User: Which surface does this nanobody cover on its target, a peptidase from an Archaeoglobi archaeon?

Target: MLTLEIFYESFSEEILNSLKSSLEATYPLRVVFSENLIPPENARDAERNQYDAGILLRILERKRTKDFALWVVDSDIFITGMNFVFGVANYREAILSLYRLPSLEMISKEAIHEVGHLFGLDHCQNSCVMRFSNTFAEAMMKPKELCPECRKLLEELLKEI

Starting nanobody: QVQLQESGGGLVQAGGSLRLSCAVSGSDFIIYFMDWYRQAPGKQRELVASLSSNGIWEYADSVKGRFTITRDNAKNTVYLQMNSLKPEDTAVYYCHAEAFPPARPGLVYSYWGQGTQVTVSS

Folding the sequences together gives this model.
């Protein structure tokens, strides 16, 4: 059973337990809570008042001790070329910002999306949680679930993990 | 996608210097980190030097003060200047990048070069 570590900027039992439940219901994975981790000043862009998520990913990579890591931050994040992002992922690490996500449902949808990337799922063109979203409205309109095509692809990718 | 090509390796006497180059090519991308790793026979691959997109740098303790990582944006090339070389610096040196292609927002990828051999004789 693969393990995902959650690192967090702020401890919220409600948010962390909702993430654990949603991720374990969606993926064949065990979620554990690791430690408090504050985004460092050297990753902050002061003019934007946002953190560079690419730099946060490198920090998380050095902290990860299990198969995957998700860093849940309160602060707003961006990646170069975009005004903001809800989250970002590389092969084994993901960042999720709560800053623009006002409900547990929206937080869960974005977490499921980012963790899908860790399993190897790409952006999907169907009505699917893996659909790329540029705006709050797009993120709100997409479903919380993997579509049948992405669920089948996940099953194939799991044979390789 | 990002493609990395190392050059500048070779045989050098202890106390000598080499400059490794990593030419970065490929389609549209934004590089967050450029790194040099090395792997000696029978050893694990280890980080030697790292340079972030905002200028933060890091060096392995074993090379501090001797090696310098730099980037030339005009040539799209990353360098590792290696001075005061020791036999224990003998390894294959790999260029590595973490990069974001703007066409795939929110996905950062890891890219590796094929490596260049550095051999330091006593």
């Amino acid at each position: 059973m693969l393990t995902l570590e959650i690192f967090y900027e702020s401890f919220s039992e409600e948010i962390l337990n909702s993430l654990k439940s949603s991720l374990e219901a969606t993926y064949p994975l065990r979620v554990v809570f690791s430690e408090n981790l504050i985004p460092p000043e050297n990753a902050r862009d002061a003019e934007r008042n946002q953190y560079d998520a690419g730099i946060l990913l490198r920090i998380l990579e050095r902290k990860r001790t299990k198969d995957f890591a998700l860093w849940v931050v309160d602060s707003d994040i961006f990646i170069t070329g975009m005004n903001f992002v809800f989250g970002v992922a590389n092969y084994r690490e993901a960042i999720l910002s709560l800053y623009r996500l006002p409900s547990l449902e929206m937080i869960s949808k974005e977490a499921i999306h980012e963790v899908g990337h860790l399993f190897g799922l790409d952006h999907c063109q169907n009505s699917c949680v893996m659909r790329f979203s540029n705006t709050f409205a797009e993120a709100m309109m997409k479903p919380k679930e993997l579509c049948p095509e992405c669920r089948k692809l996940l099953e194939e990718l799991l044979k390789e993990i | 996608q990002v493609q990395l090509q190392e050059s500048g390796g070779g045989l050098v006497q202890a106390g000598g210097s080499l400059r490794l180059s990593c030419a970065v090519s490929g389609s549209d991308f934004i590089i967050y980190f450029m790194d040099w790793y090395r792997q000696a026979p029978g050893k694990q691959r280890e980080l030697v030097a790292s340079l972030s997109s905002n200028g933060i740098w890091e060096y392995a303790d074993s090379v501090k003060g001797r090696f310098t990582i730099t980037r030339d944006n005009a040539k799209n090339t990353v360098y590792l200047q290696m001075n005061s070389l020791k036999p224990e610096d003998t390894a294959v040196y790999y260029c590595h990048a973490e990069a974001f292609p703007p066409a795939r927002p929110g996905l950062v990828y890891s890219y590796w070069g094929q490596g260049t051999q550095v051999t330091v004789s006593s």

Reply: It covers a helical face bearing target R58 and R62, a loop around I79, a strand edge at A89 and a patch near H117. Numbering is sequential along each chain, with no antibody scheme. All structures and outcomes here come from computation, not measurement.

User: Binder G106 pairs with the backbone of target A89 and L107 touches target H117, while W57 and S110 have no steady partners. Does W57F/G106D/L107R/S110W do anything to predicted binding?

Reply: Yes, it greatly strengthens it, making this the current lead. In CDR3, D106 keeps the pairing and hydrogen-bonds to target H113 and H123, R107 adds target Y91, and W110 packs against and hydrogen-bonds to target N90 and Y91. These additions probably share the credit, as binder F57 makes no steady contact.

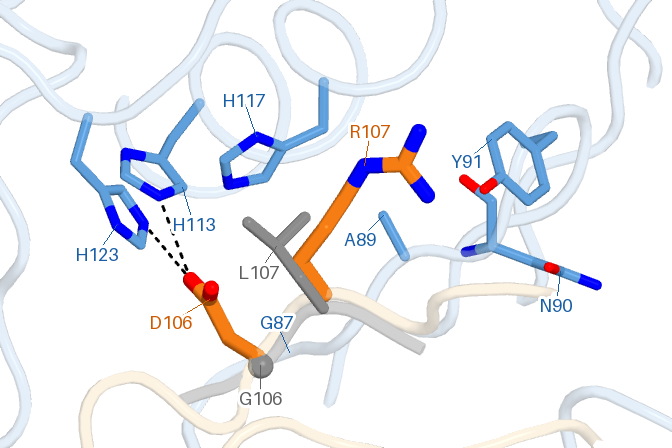
G106D/L107R near target A89, Y91 and H113, with old side chains gray, new ones orange and target residues blue. Throughout, dashed lines are the polar contacts of just the one model drawn; the discussion ignores those that don't recur across predictions.

User: Binder F33 touches target I55 and R58, S52 grazes target I55, P105 meets target I79 and M82, and V108 pairs with target A89. Is F33L/S52A/P105V/V108W predicted to bind worse than the current lead?

Reply: Yes, far worse. No reliable binding pose emerges, so contacts cannot explain why.

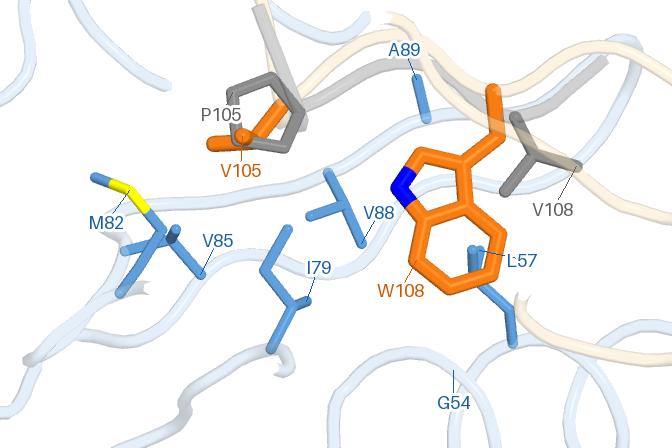
V108W/P105V near target L57, M82 and A89.

User: Binder Y109 grazes target Y91, while W110 holds target N90 and Y91. Does Y109K/W110Y improve modelled binding?

Reply: No, it worsens it. Binder Y110 keeps both partners, but the backbone hydrogen bond to target Y91 disappears, as does binder D106's pairing with target A89. The loop may sit less snugly.

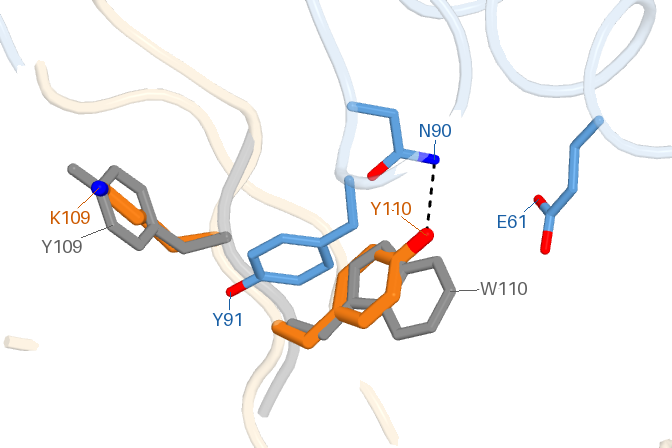
W110Y/Y109K near target N90 and Y91.

User: Binder D35 salt-bridges target R58, and F100 rests on target G54, I79 and V88. Does D35N/F100E give better predicted affinity?

Reply: No, much poorer, with no dependable pose. Neutralizing a salt-bridge partner and putting charge on a nonpolar patch could both hurt.

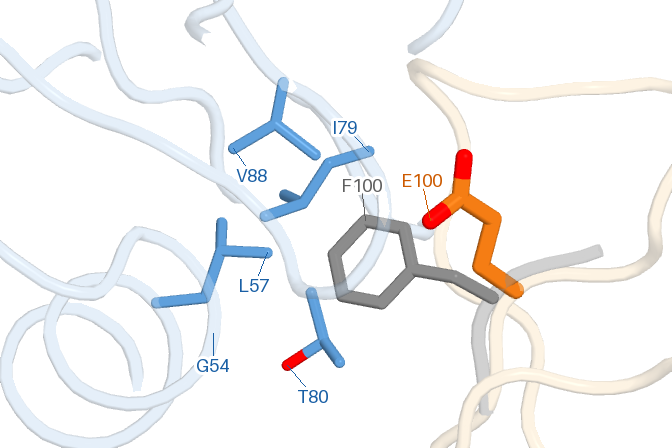
F100E near target G54, I79 and V88.

User: Binder S50, N54 and D106 hydrogen-bond to target R58, N42 and the H113/H123 pair, respectively. Does S50D/N54Y/D106S affect computed binding at all?

Reply: Yes, it weakens it sharply and leaves the pose uncertain. Disrupting those bonds is one possible cause.

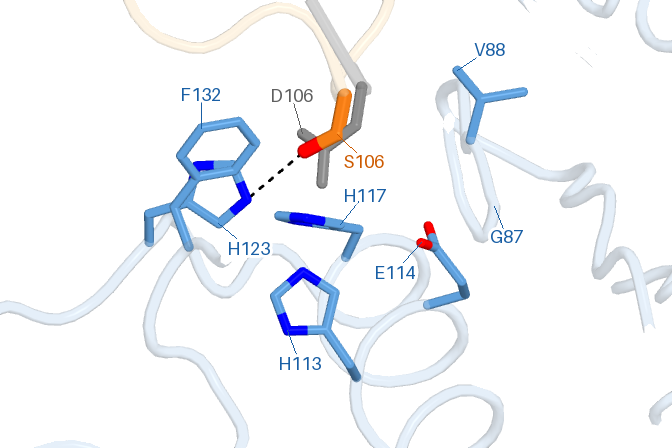
D106S near target H113, H117 and H123.

User: Binder E98 salt-bridges target R58, D106 engages the target histidines, and R107 and, faintly, Y109 touch target Y91. Is E98K/D106R/R107L/Y109M expected to bind worse?

Reply: Yes, much worse, although binder R106 bridges to target E110 and E114, and K98 to target E61. Lost histidine bonds and repulsion between binder K98 and target R58 may outweigh those gains.

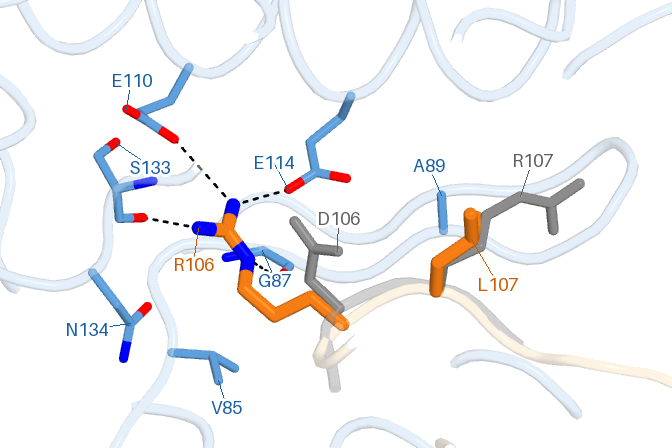
D106R/R107L near target A89, E110 and E114.

User: Binder Y32 contacts target D52, G54, I79 and T80, while S53 has no steady partner. Does Y32E/S53A improve predicted binding?

Reply: Yes, and it becomes the current lead. Binder A53 gains packing against target T80, and E32 preserves the hydrogen bonds to that residue. Extra packing may offset placing an acid near target D52.

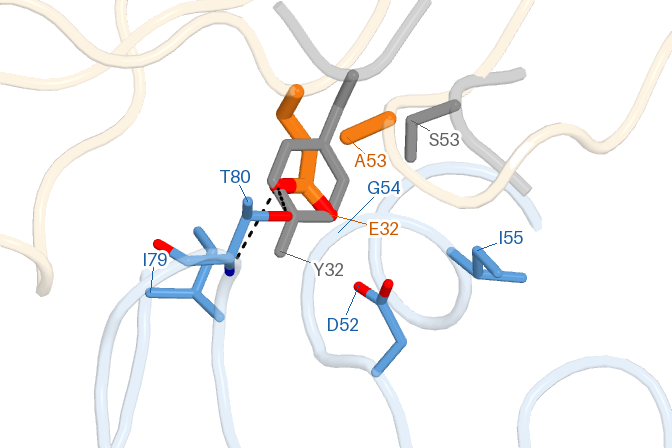
Y32E/S53A near target D52, I79 and T80.

User: Binder F100 now lies against target I79 and T80, and W110 against target E61, N90 and Y91. Does F100I/W110R raise modelled affinity?

Reply: No, it lowers it. Binder R110 salt-bridges target E61 and E93 but loses target N90, while I100 keeps only target I79. Aromatic coverage seems more useful here than added charge pairs.

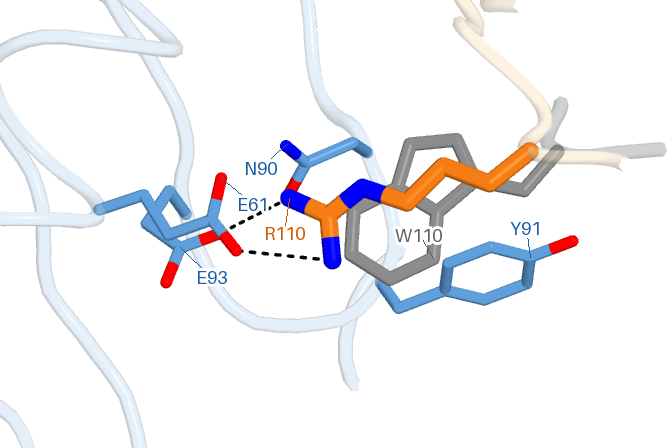
W110R near target E61, Y91 and E93.

User: Binder F33, D35 and S50 meet target R58 through packing, a salt bridge and a hydrogen bond. Does F33L/D35H/S50L change predicted binding?

Reply: Yes, it weakens it severely, leaving no trustworthy pose, plausibly because that arginine loses three partners together.

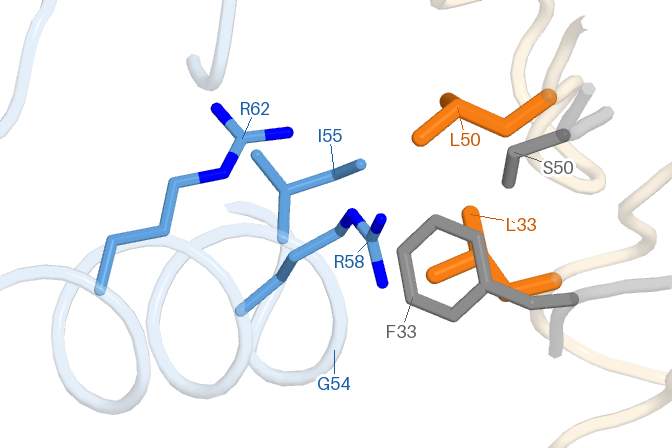
F33L/S50L near target I55 and R58.

User: Binder F33 covers target G54, I55 and R58. Binder E98 bridges to that arginine, H96 grazes it, and A53 touches target T80. Is F33Y/A53L/H96Y/E98W a worse predicted binder?

Reply: Yes, worse. Binder W98 packs broadly, but Y33 retains only target R58. The new packing apparently cannot repay the lost salt bridge and helix contacts.

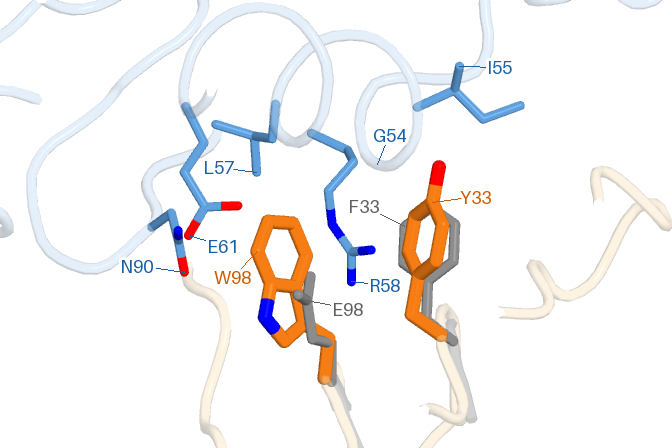
E98W/F33Y near target L57, R58 and E61.

User: Binder P102 skims target M82, while R107 and W110 both contact target N90 and Y91. Does P102G/R107Y/W110Y improve computed binding?

Reply: No, it makes it far worse. Binder Y107 adds target A89, but Y110 lacks tryptophan's contact with target E61 and backbone bond to target Y91. Glycine may also loosen the loop.

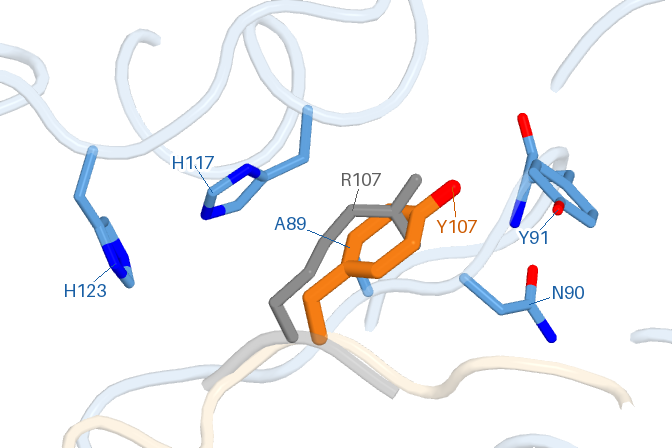
R107Y near target A89, Y91 and H117.

User: Binder E32 and R107 hydrogen-bond to target T80 and N90, while binder E58 and E98 salt-bridge target R62 and R58. Does E32D/E58D/E98R/R107K give better expected affinity?

Reply: No, far poorer. Binder D58 and K107 preserve those links, but the shorter D32 loses target T80, and R98 puts positive charge beside target R58. Both probably hurt.

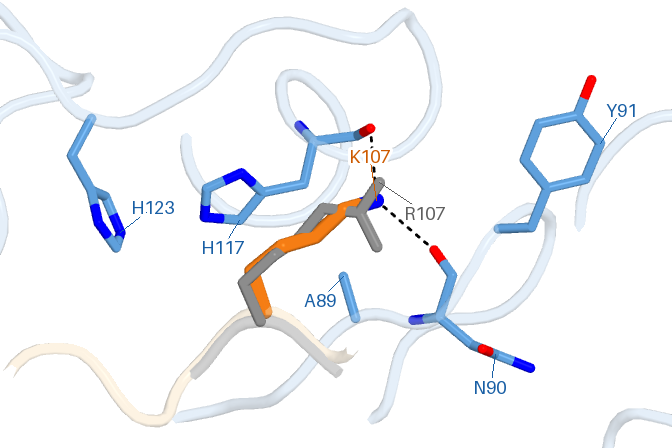
R107K near target A89, N90 and H117.

User: Binder R104 salt-bridges target D122 and touches target H123, while S52 and P101 lack steady contacts. Does S52T/P101L/R104F do anything to modelled binding?

Reply: Yes, it strengthens it, and this becomes the current lead. Binder F104 settles against target H123 and F132, suggesting that ring packing can outweigh the salt bridge. Binder T52 and L101 find no steady partners but could influence loop shape.

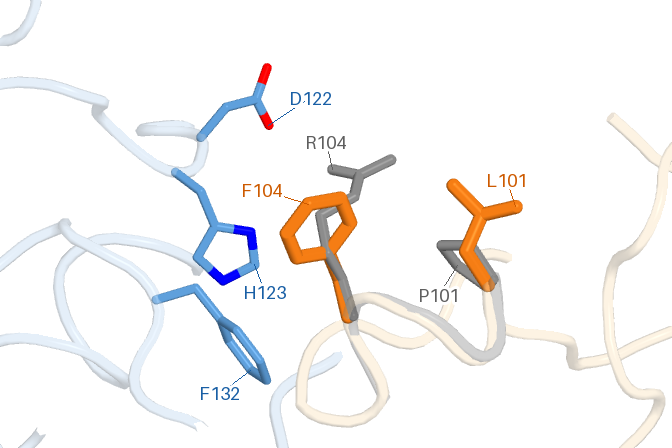
R104F/P101L with target D122, H123 and F132.

User: Binder F104 sits on those two rings, and W110 on target E61, N90 and Y91. Is F104K/W110H predicted to bind worse?

Reply: Yes, far worse. Binder K104 restores the bridge to target D122 but loses target F132, and H110 loses target E61. Reduced aromatic surface is a likely cause.

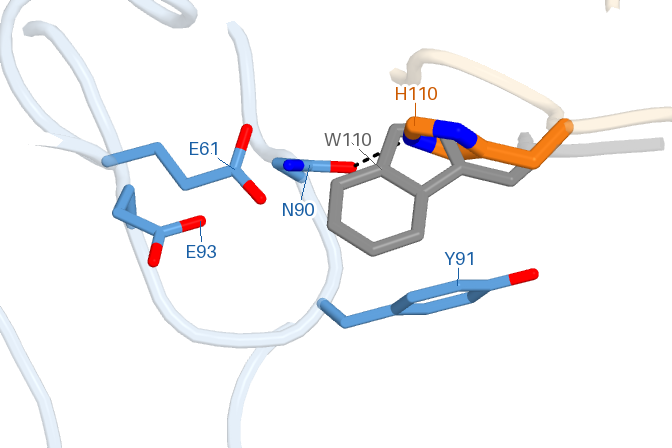
W110H near target E61, N90 and Y91.

User: Binder I30 leans on target T80, and P102 brushes target M82. Does I30S/P102M improve predicted binding?

Reply: No, it worsens it greatly, though binder S30 hydrogen-bonds to target T80 and M102 contacts target G81 and M82. Packing shifts elsewhere, but the contacts offer no clear explanation.

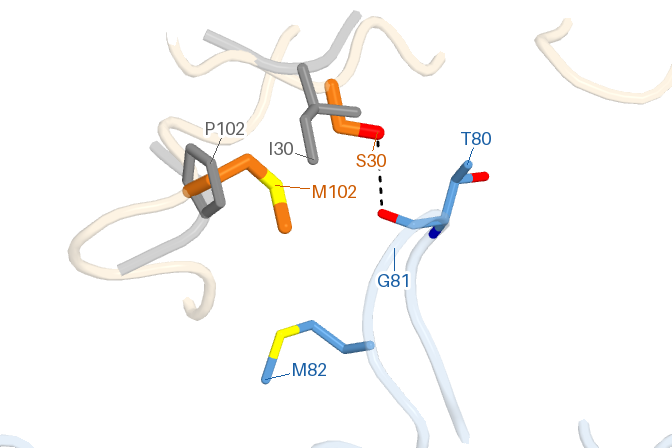
P102M/I30S near target T80, G81 and M82.

User: Binder R107 contacts target N90 and H117, and Y109 grazes target Y91 and D122. Does R107Y/Y109F give better computed affinity?

Reply: No, much poorer. Binder Y107 gains contacts along the strand, but F109 has no steady partner, and binder E32 and F100 lose target I79 and M82, respectively. The nanobody may shift unfavorably.

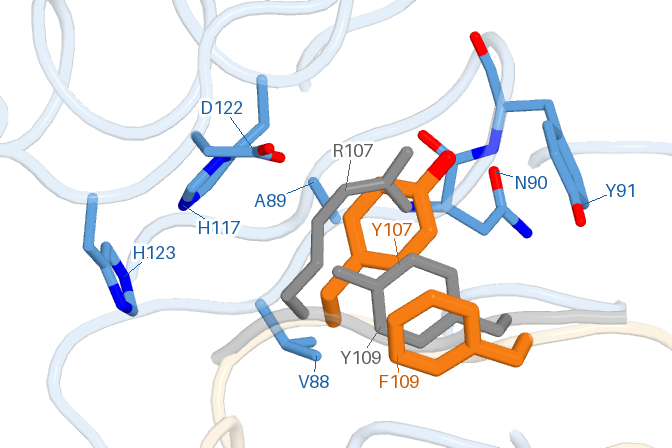
R107Y/Y109F near target N90, Y91 and H117.

User: Binder F100 touches target I79 and M82, while R107, V108 and W110 line the target's A89 to Y91 stretch. Does F100L/R107Y/V108F/W110L alter predicted binding?

Reply: Yes, it weakens it greatly. Binder F108 reaches target G54 and I79, which binder E32 loses, suggesting crowding. Binder L100 keeps only target I79, and L110 only target Y91.

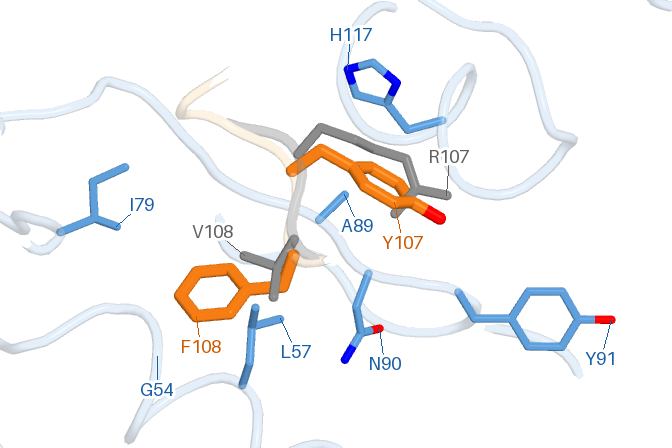
V108F/R107Y near target G54, I79 and H117.

User: Which design comes out best overall?

Reply: The one combining W57F/G106D/L107R/S110W, Y32E/S53A and S52T/P101L/R104F. It has a confidently modelled interface and is predicted to bind far better than the start.

Final nanobody: QVQLQESGGGLVQAGGSLRLSCAVSGSDFIIEFMDWYRQAPGKQRELVASLTANGIFEYADSVKGRFTITRDNAKNTVYLQMNSLKPEDTAVYYCHAEAFLPAFPDRVYWYWGQGTQVTVSS

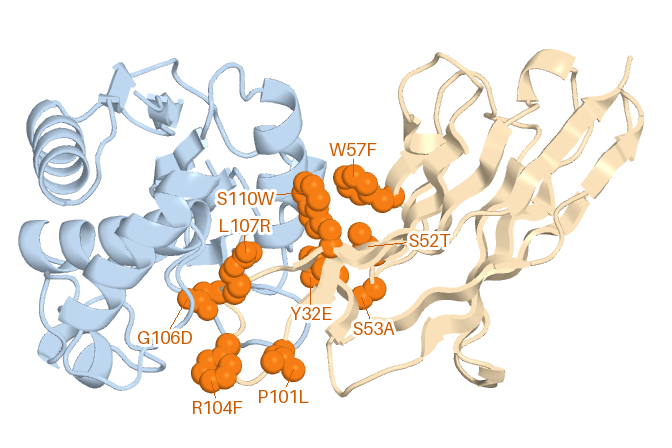
The whole final complex, with the target pale blue, the binder pale orange and side chains changed from the start as orange spheres.

User: What does this target want from a binder?

Reply: The predictions favor acids at binder 35, 98 and 58 facing target R58 and R62, supported by binder F33 and S50. They favor binder I30, E32 and F100 against the target loop around I79, and phenylalanine at binder 104 against target H123 and F132. Along the strand, they favor backbone pairing from binder D106 and a compact V108, with the aspartate engaging the target histidines, arginine at binder 107 and tryptophan at binder 110.

They disfavor positive charge beside target R58, smaller replacements for binder F100 or W110, and bulky rings at binder 107 or 108, even when new contacts appear. Every round combines mutations, so each single-position preference remains an inference.